Target, a bacterial response regulator: MNGEHSPKFVAIVDDDQSVQSALKDLLESAGLSARCFGSAEEFLESDWRREIACLVTDVRMPGMSGLELQARLKAEGSLTPIIFITAHGDAKLRSRAMTAGAIEFLSKPFDDDFLLDRVRAALGG

Starting design, a 65-residue minibinder: MSEEEKERIARALARLLEEEAPRLREKLGDEQFEADVRAFRTAVRIGAGRAVRALYERLARVVEQ

Modelled complex:
């Protein structure tokens, strides 16, 4: 009888490879599994419905933005929790993201313990 | 991590990179060493203090080998 579940991951979507690496290391230091994507398009091409339990994404990226990614997931009926982390956040962007259902919207530099707490809460803590 | 802890670990890693650059370049290769320096700078810039600590611990082990 098959009873194995696929591992669940926190997805990191950011076009800066150094940011991807830093966020992956941060999440893994807390015992969380993470997968990195260099674009929203790359994320959407993955098996995210099955494998991704929480999405941490930048807002401003080449191609599809993080807010456009949020809208796309919502249009597809996804309940995947989304946390935004961005260097370019302002009150308008935060308001749009939160009104559309984001769990949290953080500016870089962020409080790493706060981010981890929000991710854990998103995963069912 | 507190801001004080983040500052302490960042200074420790900066010192390690500065003092052990020749040995780290020898063991990692120049390309990987430069990538690790970029990873350090980015982790500090975005506030990922635990990532700085993880990087420090890995590089300290490389130096000891």
């Amino acid at each position: 009888m098959n009873g194995e579940h696929s591992p669940k991951f926190v997805a990191i979507v950011d076009d800066d490879q150094s940011v991807q690496s830093a966020l992956k290391d941060l999440l893994e230091s807390a015992g969380l599994s993470a997968r990195c994507f260099g674009s929203a398009e790359e994320f959407l091409e993955s098996d995210w419905r099955r494998e991704i339990a929480c999405l941490v994404t930048d807002v401003r990226m080449p191609g599809m933005s993080g807010l456009e990614l949020q809208a796309r997931l919502k249009a597809e009926g996804s309940l995947t929790p989304i946390i935004f982390i961005t260097a370019h956040g302002d009150a308008k962007l935060r308001s749009r993201a939160m009104t559309a259902g984001a769990i949290e919207f953080l500016s870089k530099p962020f409080d790493d313990d706060f981010l981890l707490d929000r991710v854990r809460a998103a995963l069912g803590g | 991590m507190s801001e004080e802890e983040k500052e302490r670990i960042a200074r420790a890693l900066a010192r390690l990179l500065e003092e052990e650059a020749p040995r780290l370049r020898e063991k990692l290769g120049d390309e990987q060493f430069e990538a690790d320096v970029r990873a350090f700078r980015t982790a500090v810039r975005i506030g990922a203090g635990r990532a700085v600590r993880a990087l420090y611990e890995r590089l300290a082990r490389v130096v000891e080998q």

The site combines a hydrophobic patch on the target (Val19, Ala22, Leu23, Leu26, Phe110, Leu116) with an acidic rim (Asp16, Asp25, Asp112, Asp113). The binder meets it with the end of helix 2, a short loop and the start of helix 3, and its Ile46 lies on the patch. Near the binder's N-terminus, Met1 and Lys6 reach the target's Asp112. All the structures here are computer models, and every effect on binding is predicted from them rather than measured.

The first mutant combines G47D and R50G, and it scores far below the starting design. The binder's Gly47 sits in the loop, just grazing the target's Pro109, Phe110 and Asp112, while Arg50 rests against target Leu26 and Leu116 and forms a salt bridge with Asp113. The mutant has no reliable docked model. An acid next to Asp112 and the loss of the arginine could each hurt, and this pair cannot separate them.

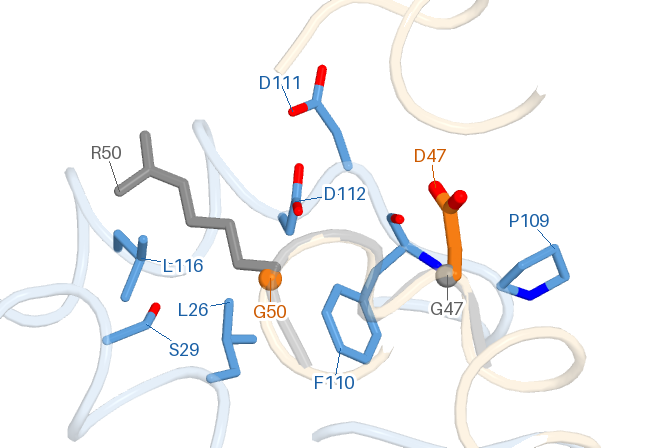
G47D and R50G overlaid on the earlier pose near target Leu26, Phe110 and Asp112, with old side chains in gray, new ones in orange and target residues in blue. Dashes in these pictures mark polar contacts in a single prediction; the text counts only contacts that most of the models share.

R45E, in helix 2, is predicted to boost binding. The binder's Arg45 makes a salt bridge with target Asp16, whereas Glu45 only brushes target Pro109. The contacts do not explain why giving up that bridge helps, but it is evidently dispensable in the model. This mutant becomes the current lead.

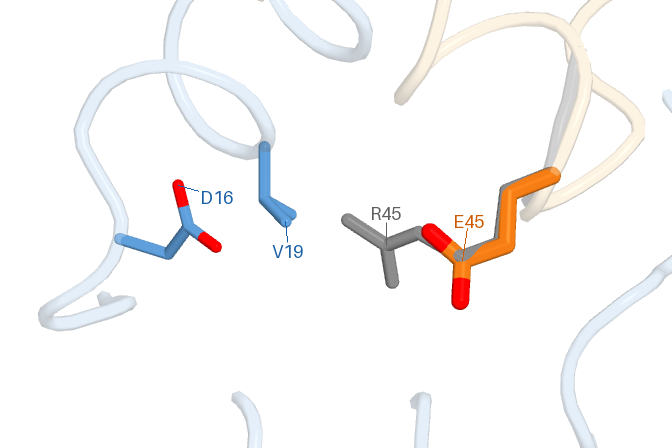
R45E beside target Asp16 and Val19.

With G47W, predicted binding is much weaker. The loop glycine lies close to target Pro109, Phe110 and Asp112, and with tryptophan there the binder no longer docks convincingly. The turn may lack room for a side chain, or may need backbone angles that glycine adopts most easily.

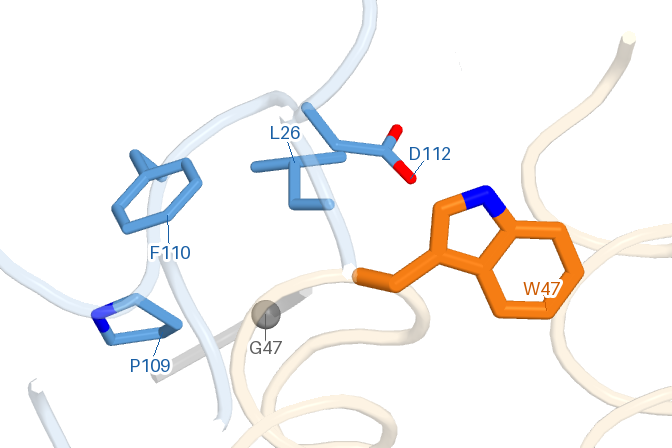
G47W overlaid on the earlier pose, with target Leu26, Pro109, Phe110 and Asp112.

F33Y scores level with the current lead. Neither ring keeps a contact with the target from this part of helix 2, so the extra hydroxyl has no partner there. The lead stays as it is.

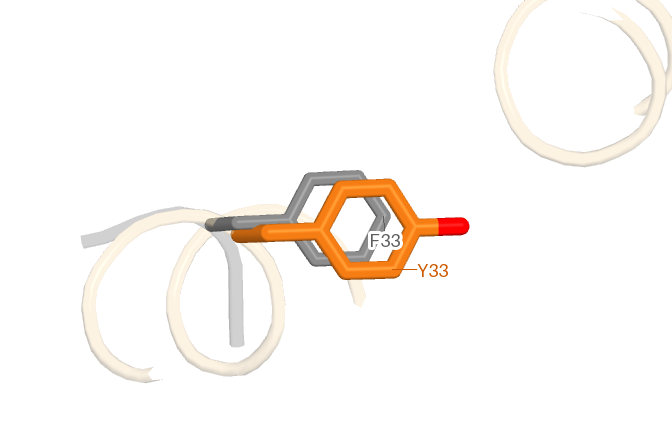
F33Y, with no target residue close enough to show.

The calculation is likewise indifferent to E7R. This reverses a charge in helix 1, but neither side chain engages the target consistently, and the mutation is not kept.

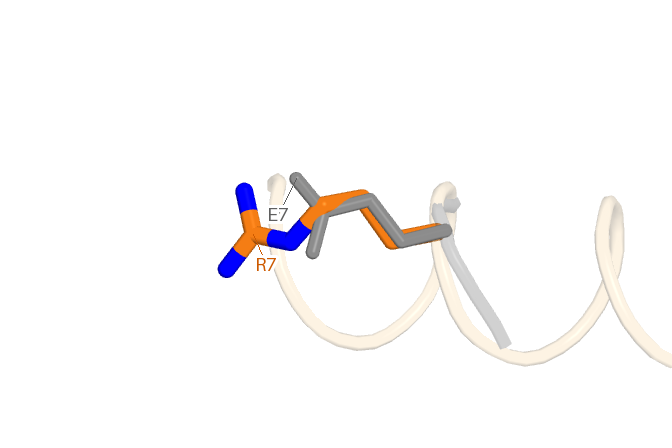
E7R, with no target residue in drawing range.

A51F is strongly disfavored by the calculation. The binder's Ala51, early in helix 3, fits against target Ala22, Asp25 and Leu26, and the phenylalanine mutant cannot be placed with confidence. A methyl group probably fills the available space, so a ring would push the two helices apart.

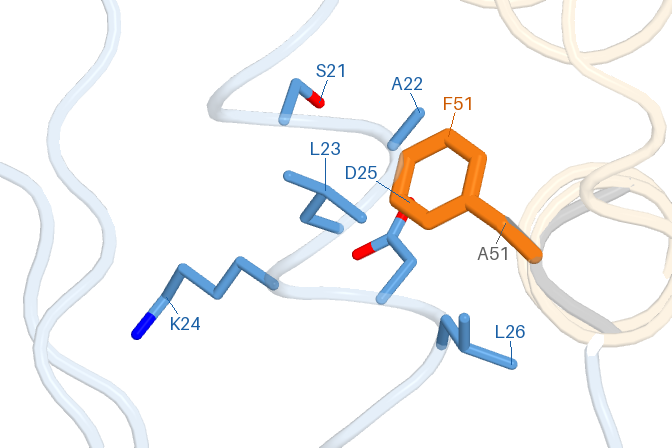
A51F overlaid on the earlier pose, against target Ala22, Asp25 and Leu26.

Together, E45F and R50Q are far inferior by the score. The binder's Glu45 has only a glancing contact with target Pro109, while Arg50 covers Leu26 and Leu116 and pairs with Asp113. The mutant's placement is uncertain. Losing a positive charge beside the target's aspartates is a plausible cause, though the new phenylalanine may contribute.

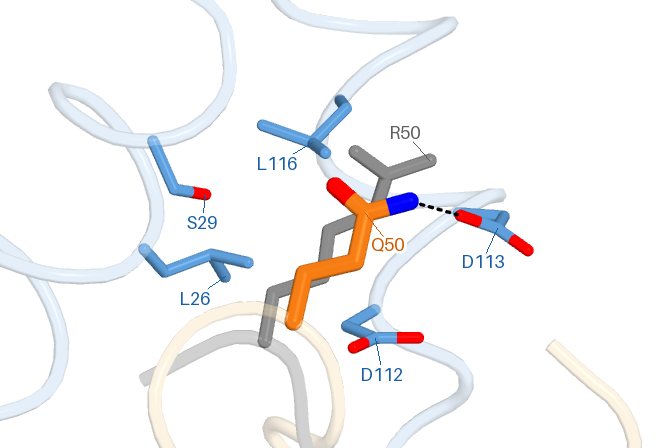
R50Q near target Leu26, Asp112, Asp113 and Leu116.

A43K scores above the current lead. The binder's Ala43, in helix 2, hardly reaches target Ala22. Lys43 lies along Ala22 and Asp25 and forms a salt bridge with Asp25, so it likely helps by supplying both a hydrocarbon stem for packing and a charge for the acidic rim. Elsewhere, the binder's Lys6 regains a hydrogen bond to the backbone of target Phe110, and Ala51 loses its contact with target Ala22. The lead now carries R45E and A43K.

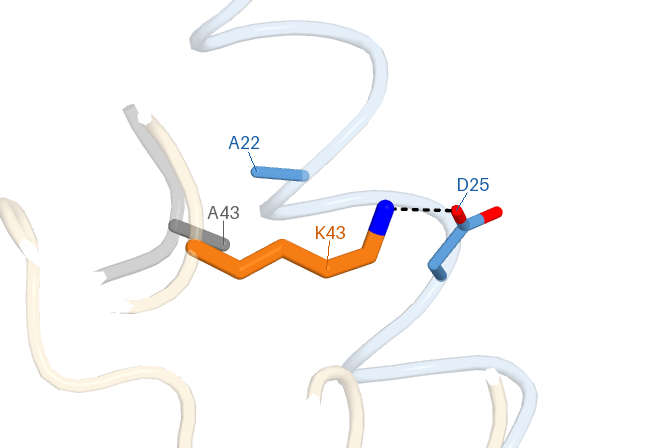
A43K beside target Ala22 and Asp25.

R15E leaves predicted binding essentially unchanged. This helix 1 position makes no lasting contact with the target with either charge, and the lead keeps its arginine.

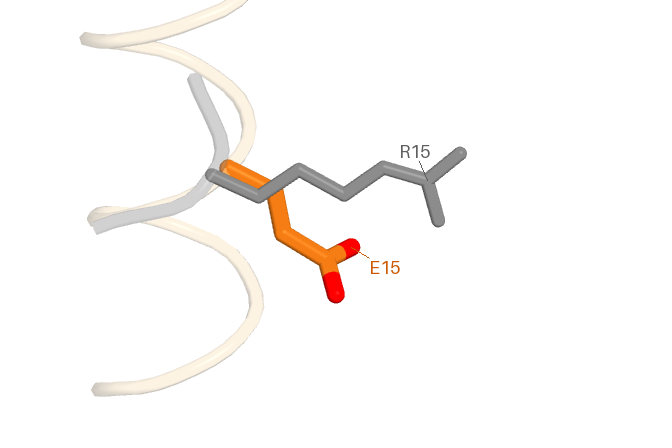
R15E, with no target residue near enough to draw.

The pair E20N and F33Y is superior by the score. Neither binder position holds a target contact before or after, so the interface offers no direct explanation. F33Y alone made no difference in an earlier lead, which hints at Asn20 or at the combination, but E20N is not tested by itself. Both mutations join the current lead.

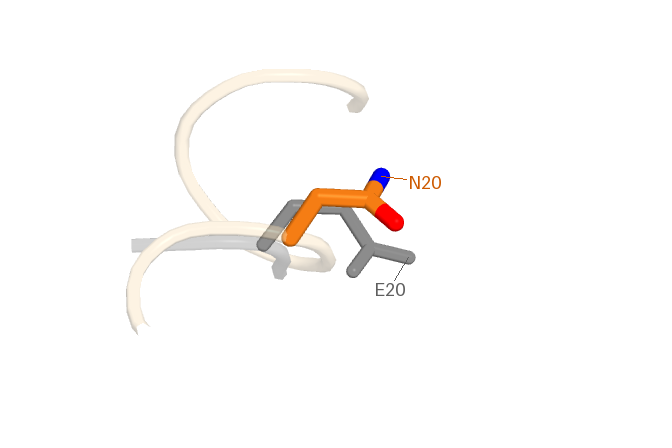
E20N, with no target residue in drawing range.

M1Q is predicted to diminish binding sharply. The binder's Met1 makes backbone hydrogen bonds to target Asp112 and Asp113, and Gln1 keeps only the one to Asp113. The new side chain may shift the N-terminus, although one lost backbone bond is a thin explanation for so large a drop.

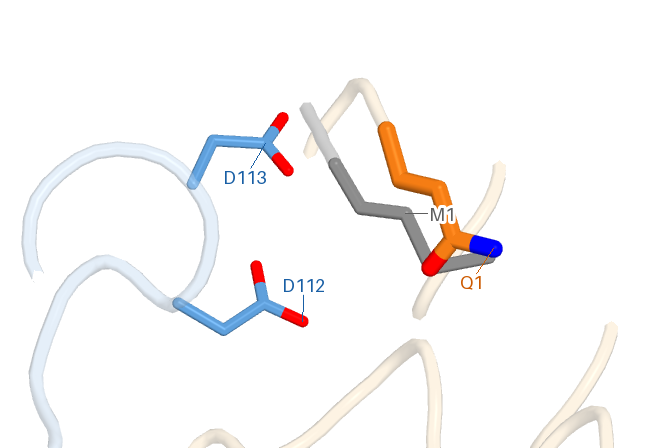
M1Q next to target Asp112 and Asp113.

Combining K43N with A51W gives a mutant that scores far below the current lead. The binder's Lys43 bridges to target Asp25, and Ala51 nestles against Asp25 and Leu26. No dependable complex emerges after the change. Asparagine cannot make the salt bridge, and tryptophan presumably crowds the target helix as phenylalanine may have done, so either could be responsible.

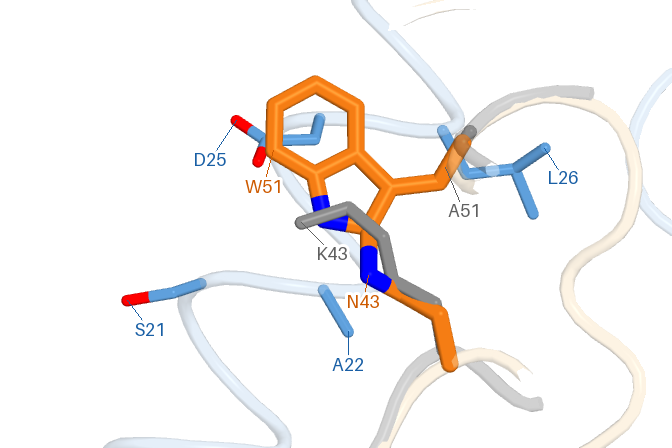
A51W and K43N overlaid on the earlier pose, facing target Ala22, Asp25 and Leu26.

E31D is neither favored nor disfavored. It shortens an acidic side chain in helix 2 that has no regular partner on the target in either form, and it is not carried forward.

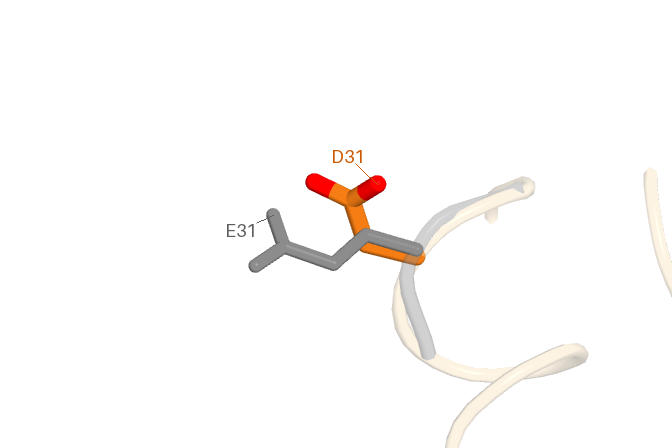
E31D, with no target residue close enough to show.

For K43Y with R50N, predicted binding is far weaker. In the lead, Lys43 pairs with target Asp25, while Arg50 leans on target Leu116 and makes a backbone hydrogen bond to Asp112. The mutant has no trustworthy binding orientation. It removes two positive charges facing an acidic surface, a likely cost that cannot be divided between the two mutations.

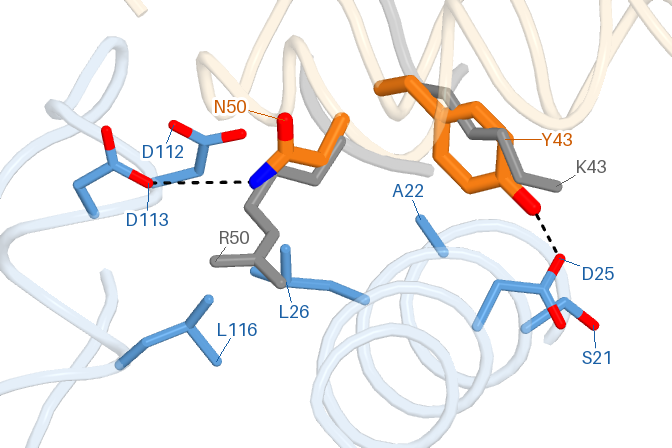
R50N and K43Y, with target Ala22, Asp25, Leu26, Asp112 and Leu116.

K43L on its own is heavily disfavored by the calculation. The binder gives up the lysine's salt bridge with target Asp25, and its docking becomes uncertain. Leucine is hydrophobic enough to pack against target Ala22, so the result suggests that lysine's charge and reach matter more. Since the original alanine did dock, leucine's branched shape may also fit poorly.

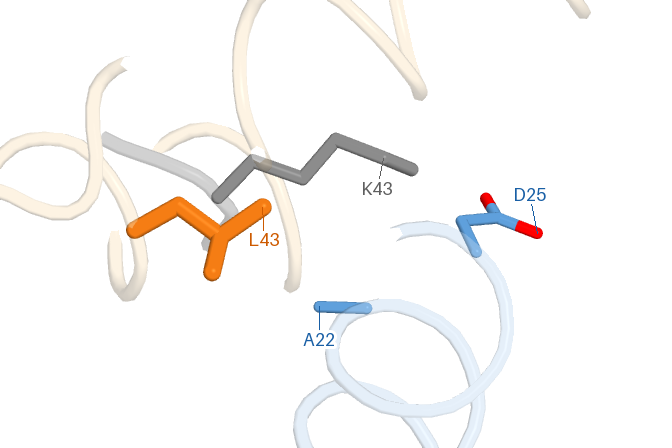
K43L beside target Ala22 and Asp25.

R50K scores about the same as the current lead. In this lead, the binder's Arg50 contacts target Leu116 but also sits near the like-charged Arg120. Lys50 drops both of those, keeps the backbone hydrogen bond to target Asp112 and forms a salt bridge with Asp113. The gains and losses appear to cancel, and Arg50 stays.

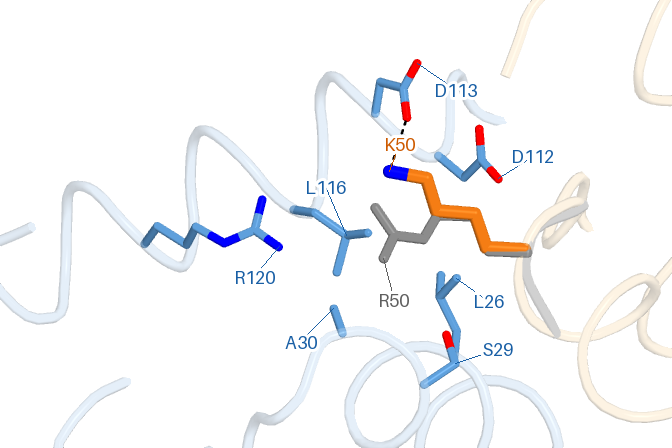
R50K among target Leu26, Asp112, Asp113, Leu116 and Arg120.

G47S is much inferior by the score. Even this small side chain, replacing the loop glycine next to target Pro109, Phe110 and Asp112, leaves the binder without a well-defined placement. Serine and tryptophan both do badly alone, as does the pair containing aspartate, which points to a need for glycine's backbone freedom or to a gap too tight for a side chain.

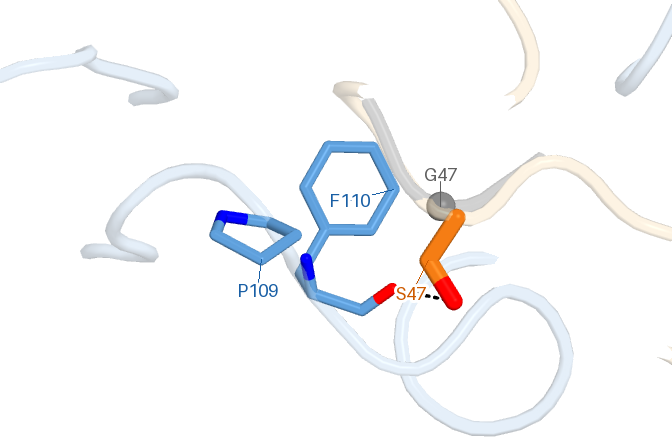
G47S next to target Pro109 and Phe110.

The best design overall carries E20N, F33Y, A43K and R45E. It scores far above the starting design, and its interface is modelled with confidence.

Final design: MSEEEKERIARALARLLEENAPRLREKLGDEQYEADVRAFRTKVEIGAGRAVRALYERLARVVEQ

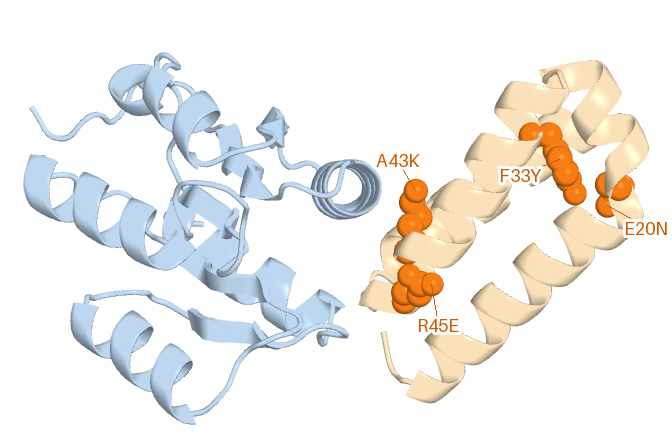
The whole final complex, with the target in pale blue, the binder in pale orange and the side chains that differ from the start as orange spheres.

The predictions favor a binder that lays a tight helix-loop-helix turn on the hydrophobic patch and meets the acidic rim with long, positive side chains. At the center, the binder's Ile46 contacts target Ala22, Leu23, Lys108 and Phe110 and makes a backbone-to-backbone hydrogen bond with Phe110. Around it, binder Thr42 covers target Ser18 and Val19, Ala48 covers Leu26, and the Gly49 backbone bonds to Asp112. These four binder positions are never mutated, so their importance is inferred from contacts alone.

Among the tested positions, the calculation prefers lysine at 43 for target Asp25, glycine at 47 and a small residue such as alanine at 51. Arginine and lysine do equally well at 50, near target Asp112 and Asp113. Methionine beats glutamine at position 1, and the untested Lys6 adds a salt bridge to target Asp112. Positive charge is not favored everywhere, since glutamate beats arginine at 45. Single mutations away from the interface change little, although Asn20 with Tyr33 is favored for reasons the contacts do not reveal.

The changes the predictions count against are a side chain at 47, an aromatic ring at 51 and replacing Lys43 with an uncharged residue. Removing the charge at 50 also looks risky, though it is only tested alongside other mutations.